# Reading a Nanobody Interface on a Glycine Zipper Protein

## How the starting design sat

Our target was a glycine zipper domain-containing protein from Pseudomonadota, and our binder was a nanobody. Numbering runs straight along each chain, so it won't match the usual antibody schemes.

Target: MQFNIEDVRDIAKLLGAIRVMAKGKFKVSKELLDEVLTRLHSIAKERGIAIKIVSPSGERIIEFTAHGVIVGAMVGFYVGQLPGALIGAVVGGFAGYCAAHTRLVMDRPDDSDHVVVQIA

Starting design: QVQLQESGGGLVQAGGSLRLSCTASGRTSDIFRIGWFRQAPGKEREFVATVTWTSGTTDYADSVKGRFTISRDNAKNTVYLQMNSLKPEDTAVYYCAAGGSARRFTDDSVDYWGQGTQVTVSS

Structure prediction before any mutation:
Amino acid sequence: MQFNIEDVRDIAKLLGAIRVMAKGKFKVSKELLDEVLTRLHSIAKERGIAIKIVSPSGERIIEFTAHGVIVGAMVGFYVGQLPGALIGAVVGGFAGYCAAHTRLVMDRPDDSDHVVVQIA
Amino acid sequence: QVQLQESGGGLVQAGGSLRLSCTASGRTSDIFRIGWFRQAPGKEREFVATVTWTSGTTDYADSVKGRFTISRDNAKNTVYLQMNSLKPEDTAVYYCAAGGSARRFTDDSVDYWGQGTQVTVSS
Repeated sequence: MQFNIEDVRDIAKLLGAIRVMAKGKFKVSKELLDEVLTRLHSIAKERGIAIKIVSPSGERIIEFTAHGVIVGAMVGFYVGQLPGALIGAVVGGFAGYCAAHTRLVMDRPDDSDHVVVQIA
Repeated sequence: QVQLQESGGGLVQAGGSLRLSCTASGRTSDIFRIGWFRQAPGKEREFVATVTWTSGTTDYADSVKGRFTISRDNAKNTVYLQMNSLKPEDTAVYYCAAGGSARRFTDDSVDYWGQGTQVTVSS
């Protein structure tokens, strides 16, 4: 089942699923993507977990950790310009650090005003 | 619930300036966009300006571009509309408006309205 995120109040559905490690598929408006990314950063800091967003082929797009944000080479293609608060939190990657994590698969369909985010 | 309280309306001469304020209270986490609409007597309410709550991205109606500036003070949960080079056709009731929808900022996407403040521009 796919859930639509068209309103800032709908972001709670995605965040709630992440907090309880539930699976789900979410169609997120590109207009809300900055707010979603900002809130994922906050959850990773709050809970001390890693939240990893990968492409359909498994390449890292962006990863939120308790210690900072790790960005992949393709981040601009999938998420566009990062919010300033996230840019300021970017750190060099430490591949071996992992407490607990959630893996999200992000796909950017051509000619769409949405991205698709799946909790793997 | 979100409550919106406007202030700053009044009477001003053509060519003058006026600054409107709108303070949001309550569940302000429900706001994605906040801005201003106006309604002149006998006309439909029209969009004036909006700012996206977190990003600060602004948008304006063509009729006010270059004359009006919307800004937000995050610490005070307040948005401002600086209105310069006012014309008699700017006379209207100005409404603060806010919504959580990512859709275009229209009457249909607005969830919360202020009571309105009168702006009158005399010749």

Picture three loops closing on one patch. In CDR1, the binder's D30 and F32 lay against the target's R9 and its V8, E31 and L32, while R33 formed a salt bridge with E31. In CDR2, T54 hydrogen-bonded to E35. In CDR3, the backbones of G100 and A102 bonded to those of V8 and E6, and the backbone of S101 bonded to D7. D111 paired with R9, though it also sat near D7, a like charge.

Everything that follows, shapes and outcomes alike, came out of computation; nobody has yet tested any of it at the bench.

In each round, substitutions went into the best design so far, which I'll call the template. Try guessing each result before I give it.

## The CDR2 tip and the edge of CDR1

Round one paired T54S with D107E. T54 held the target's E35 by a hydrogen bond; D107, in CDR3, had no lasting contact. The pair was predicted to leave the nanobody an equally good binder, so the template stayed. S54 only grazed E35, and E107 still touched nothing steadily. Both substitutions kept the chemistry similar, which may be why little changed.

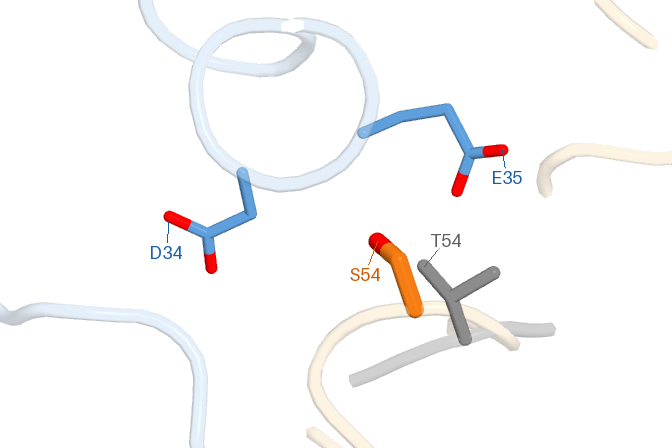
T54S in close-up, with the old side chain gray, the new one orange and the target's D34 and E35 blue. Only one of the repeated predictions is pictured each time, with dashes for its possible hydrogen bonds; only those that persist from model to model count as bonds in the text.

Round two combined D30S, T54R and G100R. D30 lay against the target's R9, T54 bonded to E35, and G100 met V8 backbone to backbone. With all three made, binding was likely to be far poorer, and the template stood. The model couldn't settle on how the variant sat. One likely factor is that arginine put a long side chain where glycine has none.

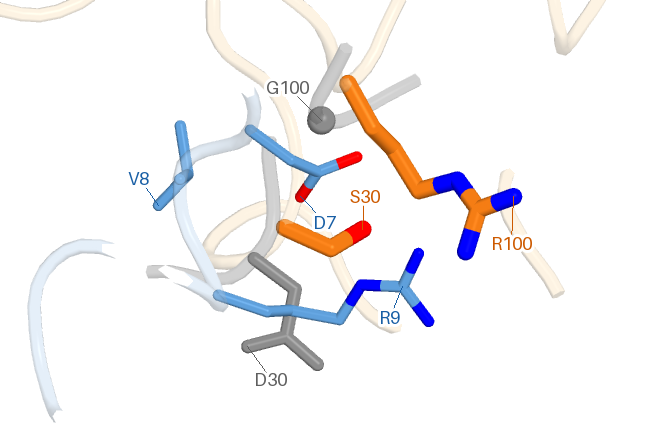
G100R and D30S in close-up, with the target's D7, V8 and R9.

Round three tried S29N with T54S. S29 skimmed the target's V8 and R39; T54 had its bond to E35. Checked in silico, the pair looked like a wash, and the template was kept. N29 skimmed the same two residues, while S54 lost its steady contact. That bond to E35 was probably worth little by itself here.

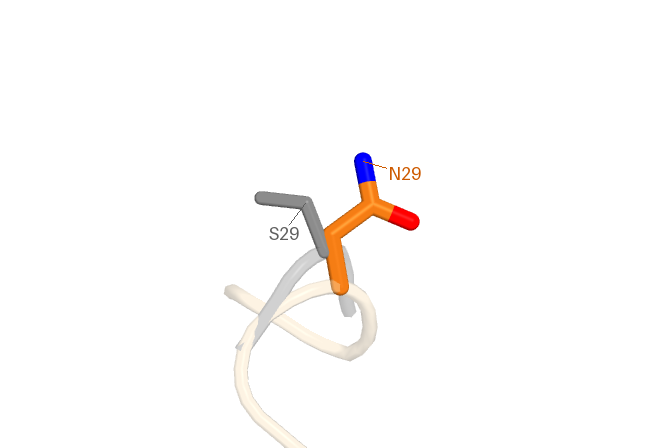
S29N in close-up, where no target residue is close enough to be drawn.

## The CDR3 backbone stretch

Round four brought S29K, G100F and S101N. S29 was the light contact we just met, G100 had its backbone bond to V8, and S101 used its own backbone to reach D7. Scored as a set, the predicted verdict was a heavy loss; the template held. No reliable placement emerged for the new residues. Phenylalanine's bulk at 100 is a fair suspect, but the set can't be pulled apart.

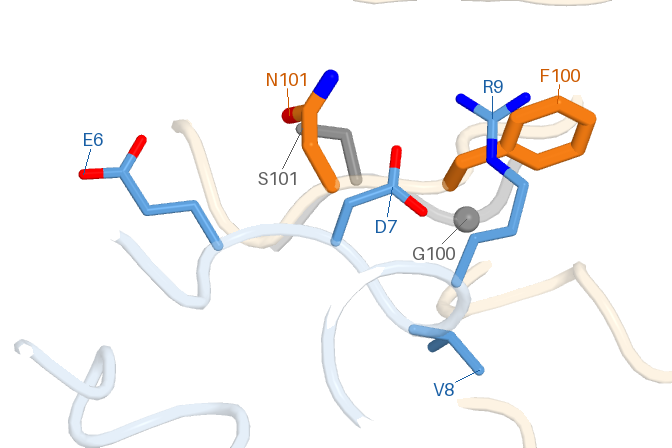
G100F and S101N in close-up, with the target's E6, D7, V8 and R9.

Round five was T54P, G100L and Y112H. T54 bonded to E35, G100 bonded to V8, and Y112 only brushed R9. Binding-wise, the variant was predicted to be badly impaired, so we returned to the template. Its pose was too uncertain to read contacts from. Proline can't offer the side-chain hydrogen bond threonine made, though round three suggests that loss alone was tolerable.

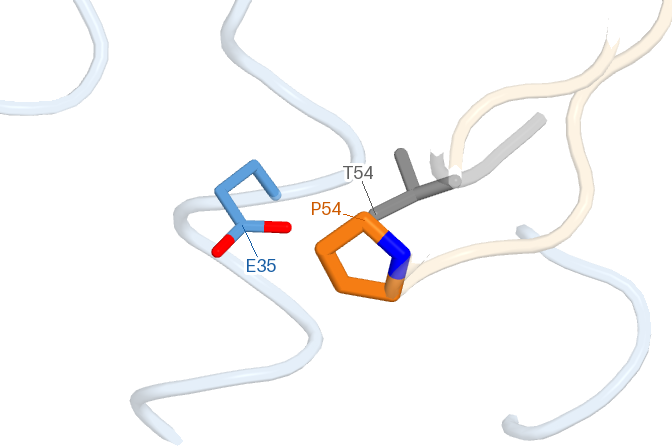
T54P in close-up, with the target's E35.

Round six took D30G, R33K and G100A. D30 rested on R9, R33 was salt-bridged to the target's E31, and G100 had its bond to V8. All told, the variant was predicted to bind the target much more weakly, and the template remained. Again, the contacts couldn't be placed. Alanine is the smallest step up from glycine, so even a little bulk at 100 may have been unwelcome.

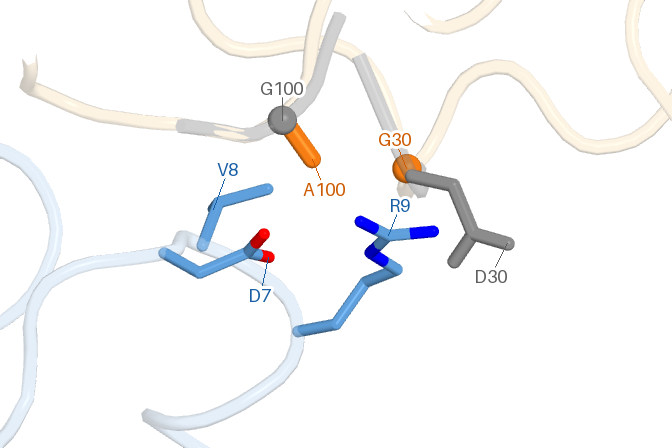
G100A and D30G in close-up, with the target's D7, V8 and R9.

## The charged residues around R9 and E31

Round seven left G100 alone and made R33K and S101E. R33 had its salt bridge to E31; S101 had its backbone bond to D7. The prediction was a weaker binder, by a plain margin, and the template stayed put. Neither new residue could be positioned with confidence. K33 kept the positive charge, so a change of charge at 33 can't be the explanation.

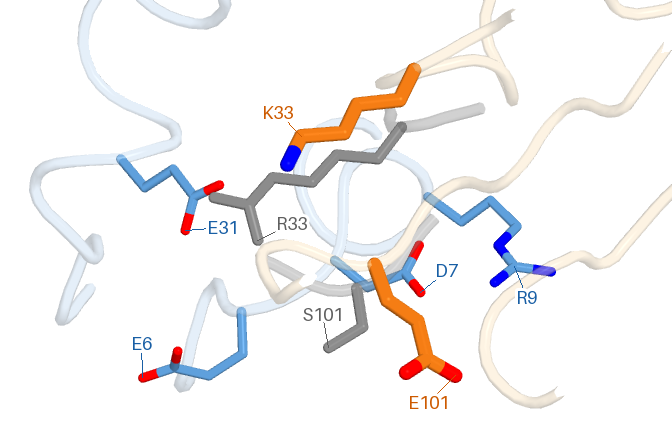
S101E and R33K in close-up, with the target's E6, D7, R9 and E31.

Round eight put in D30S, G100Y and Y112F. D30 lay on R9, G100 bonded to V8, and Y112 grazed R9. With these made, binding to the target was likely to be far poorer, and the template was unchanged. The model gave no dependable arrangement. Tyrosine's large ring at 100 is the likeliest problem, but D30S also removed a negative charge beside R9.

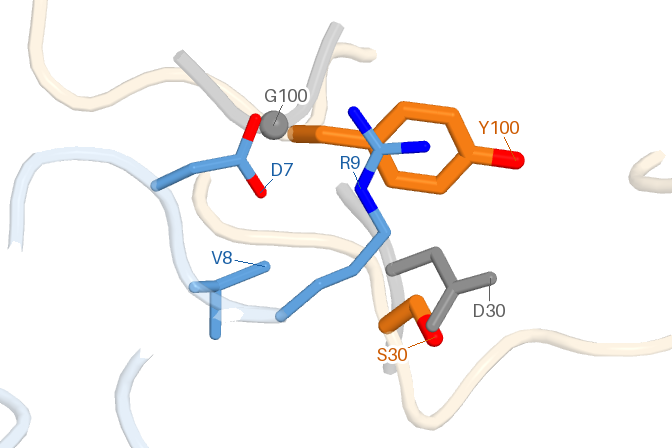
G100Y and D30S in close-up, with the target's D7, V8 and R9.

Round nine joined I31V, S101K and D111H. I31 lightly touched V8, S101 bonded to D7 through its backbone, and D111 paired with R9. Checked in silico, the set looked like a clear downgrade, so the template carried on. The new contacts were unresolved. K101 brought a positive charge towards the acidic D7, which ought to help, so simple charge matching doesn't explain this one.

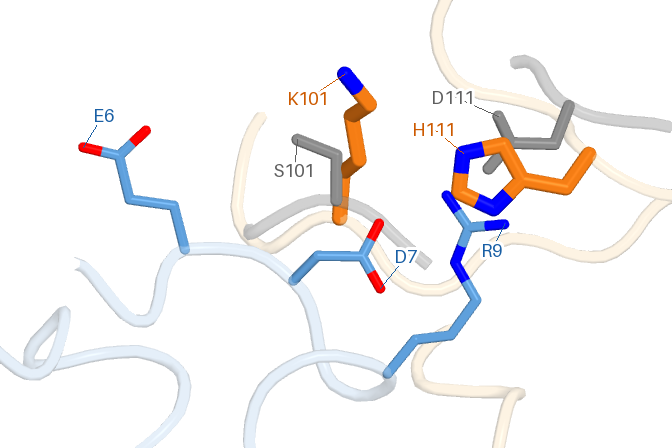
D111H and S101K in close-up, with the target's E6, D7 and R9.

Round ten was G100N plus S101N, replacing the neighbours whose backbones reached V8 and D7. Scored together, their predicted verdict was a large loss, and the template stood. Neither asparagine settled into a trustworthy position. Added bulk at 100 fits the pattern, though S101N may have contributed.

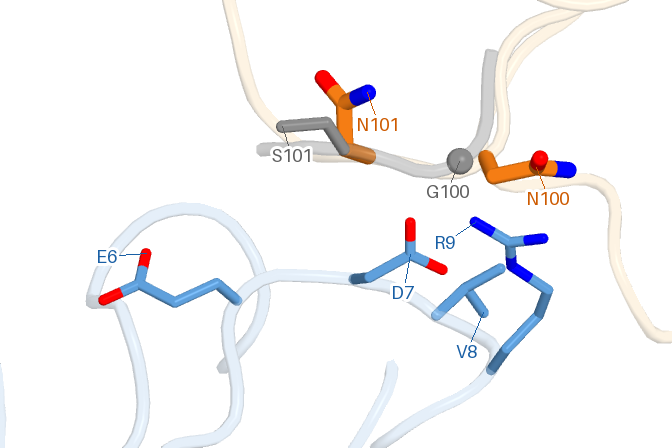
G100N and S101N in close-up, with the target's E6, D7, V8 and R9.

Round eleven changed both charged partners, with R33H and D111N. R33 held the target's E31, and D111 held R9 while sitting near D7. Binding-wise, the variant was predicted to be essentially unchanged, so the template wasn't replaced. H33 found no steady partner, but N111 hydrogen-bonded to R9 and lay against it. That polar contact may have made up for the lost salt bridges.

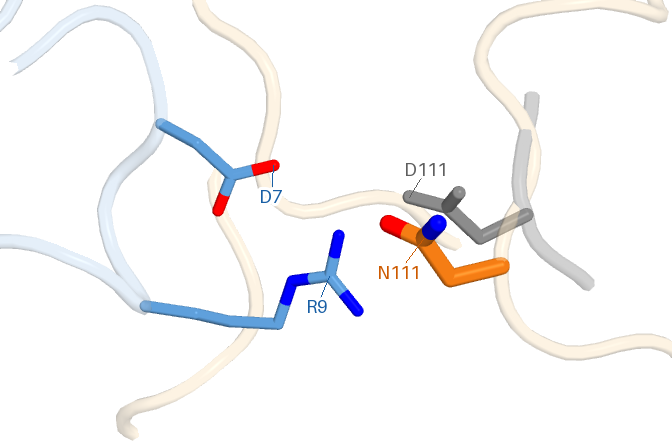
D111N in close-up, with the target's D7 and R9.

## Position 32 and its CDR2 neighbour

Round twelve made F32H and T57R. F32 nestled against the target's V8, E31 and L32, while T57, in CDR2, had no steady contact. All told, the variant was predicted to bind the target more strongly, and it became the new template. H32 still lay on V8 and L32, R57 formed a salt bridge with E31, and A102 now also met E6. The new pairing of opposite charges is the likeliest help, though F32H came along with it.

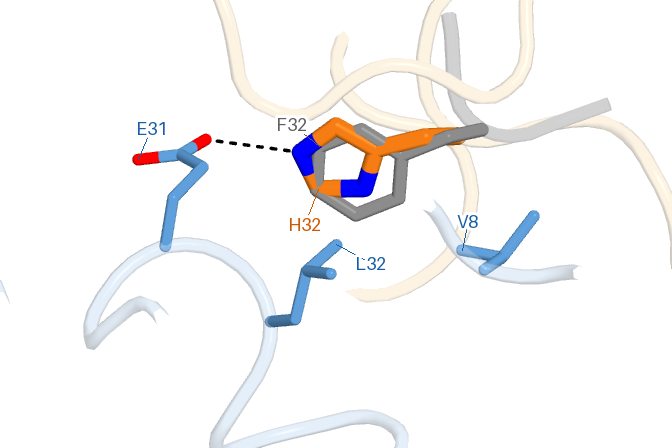
F32H in close-up, with the target's V8, E31 and L32.

## CDR3 on the new template

Round thirteen added D30Q, S101Y and A102R. D30 lay on R9, S101 bonded to D7, and A102 paired backbones with E6 while resting on E6 and L32. The prediction was a far weaker binder, and the round-twelve template stayed. No firm pose came back. Arginine is long and charged where alanine sat snugly on L32, so a poor fit there is plausible.

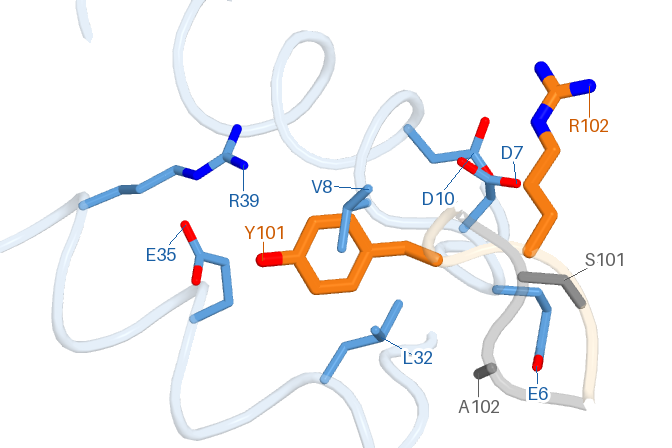
A102R and S101Y laid onto the earlier design's pose, with the target's E6, D7, V8, D10, L32, E35 and R39.

Round fourteen tried S101D, D111Q and Y112L. S101's backbone reached D7, D111 paired with R9, and Y112 brushed R9. With these made, binding was likely to be far poorer, and the template held. The contacts were again unreadable. D111Q gave up the negative charge facing R9, but round eleven tolerated that same loss, so the cause stays open.

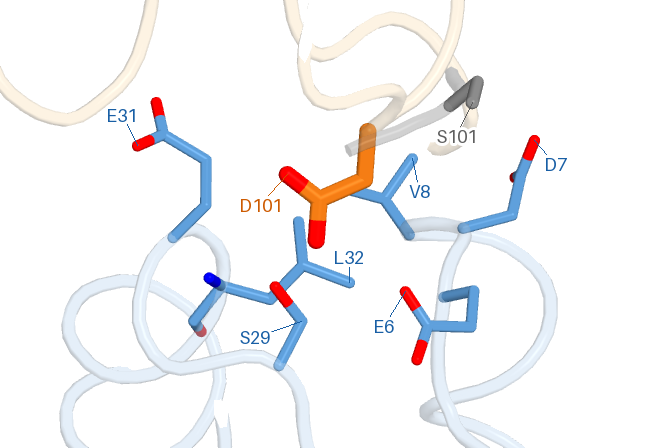
S101D laid onto the earlier design's pose, with the target's E6, D7, V8, S29, E31 and L32.

Round fifteen set H32Y beside G100P and D111K. H32 lay on V8 and L32, G100 bonded to V8, and D111 paired with R9. Checked in silico, the set looked like a severe downgrade, and the template survived. Nothing could be placed reliably. K111 would put a positive charge near the positive R9, a likely source of repulsion.

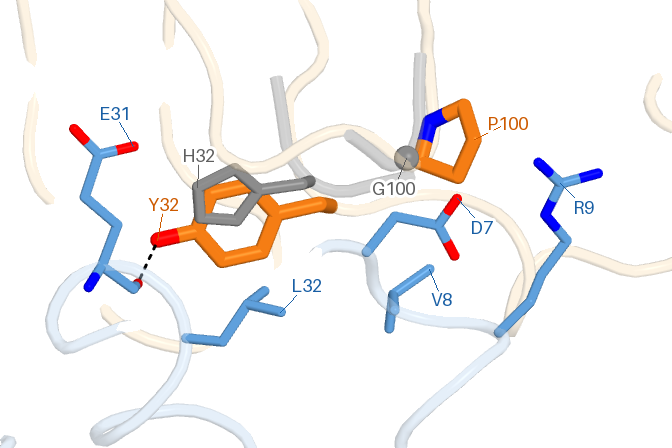
H32Y and G100P in close-up, with the target's D7, V8, R9, E31 and L32.

## The CDR2 tip revisited

Round sixteen combined S29K, I31T and T54I. On this template, S29's backbone bonded to the target's R39, I31 grazed V8, and T54 lay on D34 and bonded to E35. Scored together, the predicted verdict was a gain, and this became the template. K29 kept the backbone bond, T31 lightly touched V8 and E35, and I54 spread over D34, E35 and P83. Nearby, H32 gained hydrogen bonds to E35 and to E31's backbone, and S55 gained one to D34. Isoleucine's greasy contact with P83 probably helped, but the three changes weren't separated.

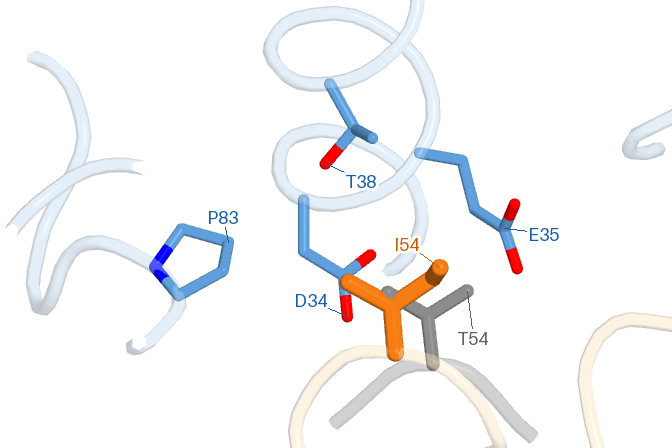
T54I in close-up, with the target's D34, E35, T38 and P83.

Round seventeen made I54T and G100N. I54 covered D34, E35 and P83; G100 had its backbone bond to V8. Binding-wise, the variant was predicted to be severely impaired, so the template stayed. T54 lay on D34 and bonded to E35 but no longer reached P83. N100 kept the bond to V8 and even touched R9, yet contacts made by H32, R57 and S101 disappeared. Losing isoleucine's nonpolar surface may be part of it; a missing V8 bond is not.

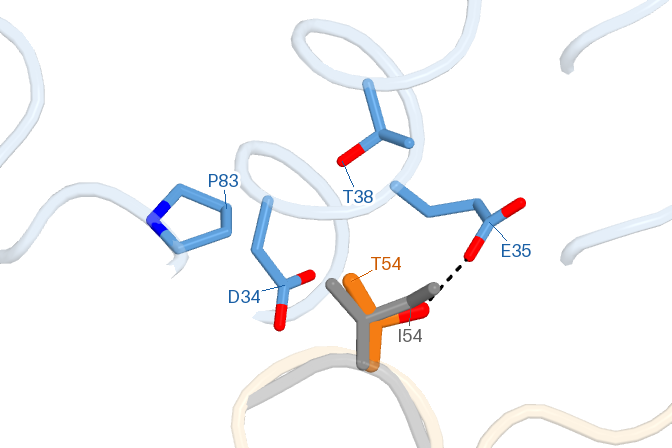
I54T in close-up, with the target's D34, E35, T38 and P83.

The best design overall was therefore the round-sixteen template, carrying S29K, F32H and T57R alongside I31T and T54I, and predicted to be far better than the start.

Final design: QVQLQESGGGLVQAGGSLRLSCTASGRTKDTHRIGWFRQAPGKEREFVATVTWISGRTDYADSVKGRFTISRDNAKNTVYLQMNSLKPEDTAVYYCAAGGSARRFTDDSVDYWGQGTQVTVSS

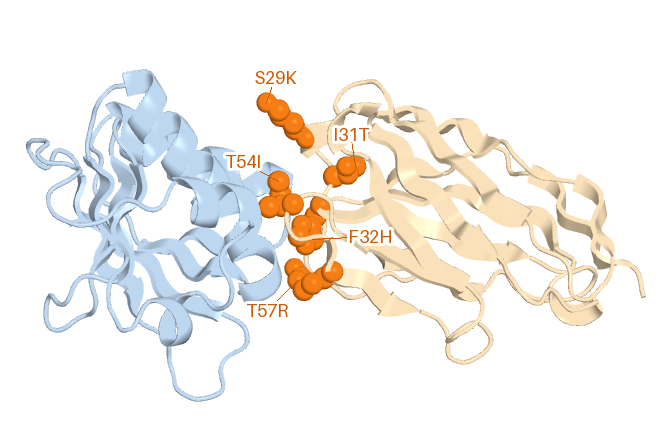
The whole final complex, with the target pale blue, the binder pale orange and the side chains that differ from the start as orange spheres.

## What this target wants from a binder

The predictions favored a CDR3 that comes in close by its backbone. Keep glycine at 100: every replacement, from alanine to tyrosine, came with a large predicted loss, though always in company. Keep serine at 101 and the small alanine at 102, with the same caution.

Around the target's acidic E31 and D34, they favored arginine at 57, with histidine at 32 as its tested companion. R33 also pairs with E31, but histidine was tolerated there alongside D111N.

At 54, they favored a nonpolar side chain that reaches P83, such as isoleucine. Serine was neutral on the original template; arginine and proline appeared only in losing sets.

Facing the target's R9, keep D30, since its replacements all fell in losing sets. At 111, aspartate or asparagine looks suitable, and lysine is best avoided. When substitutions travel together, hold the lesson loosely until each has been tried alone.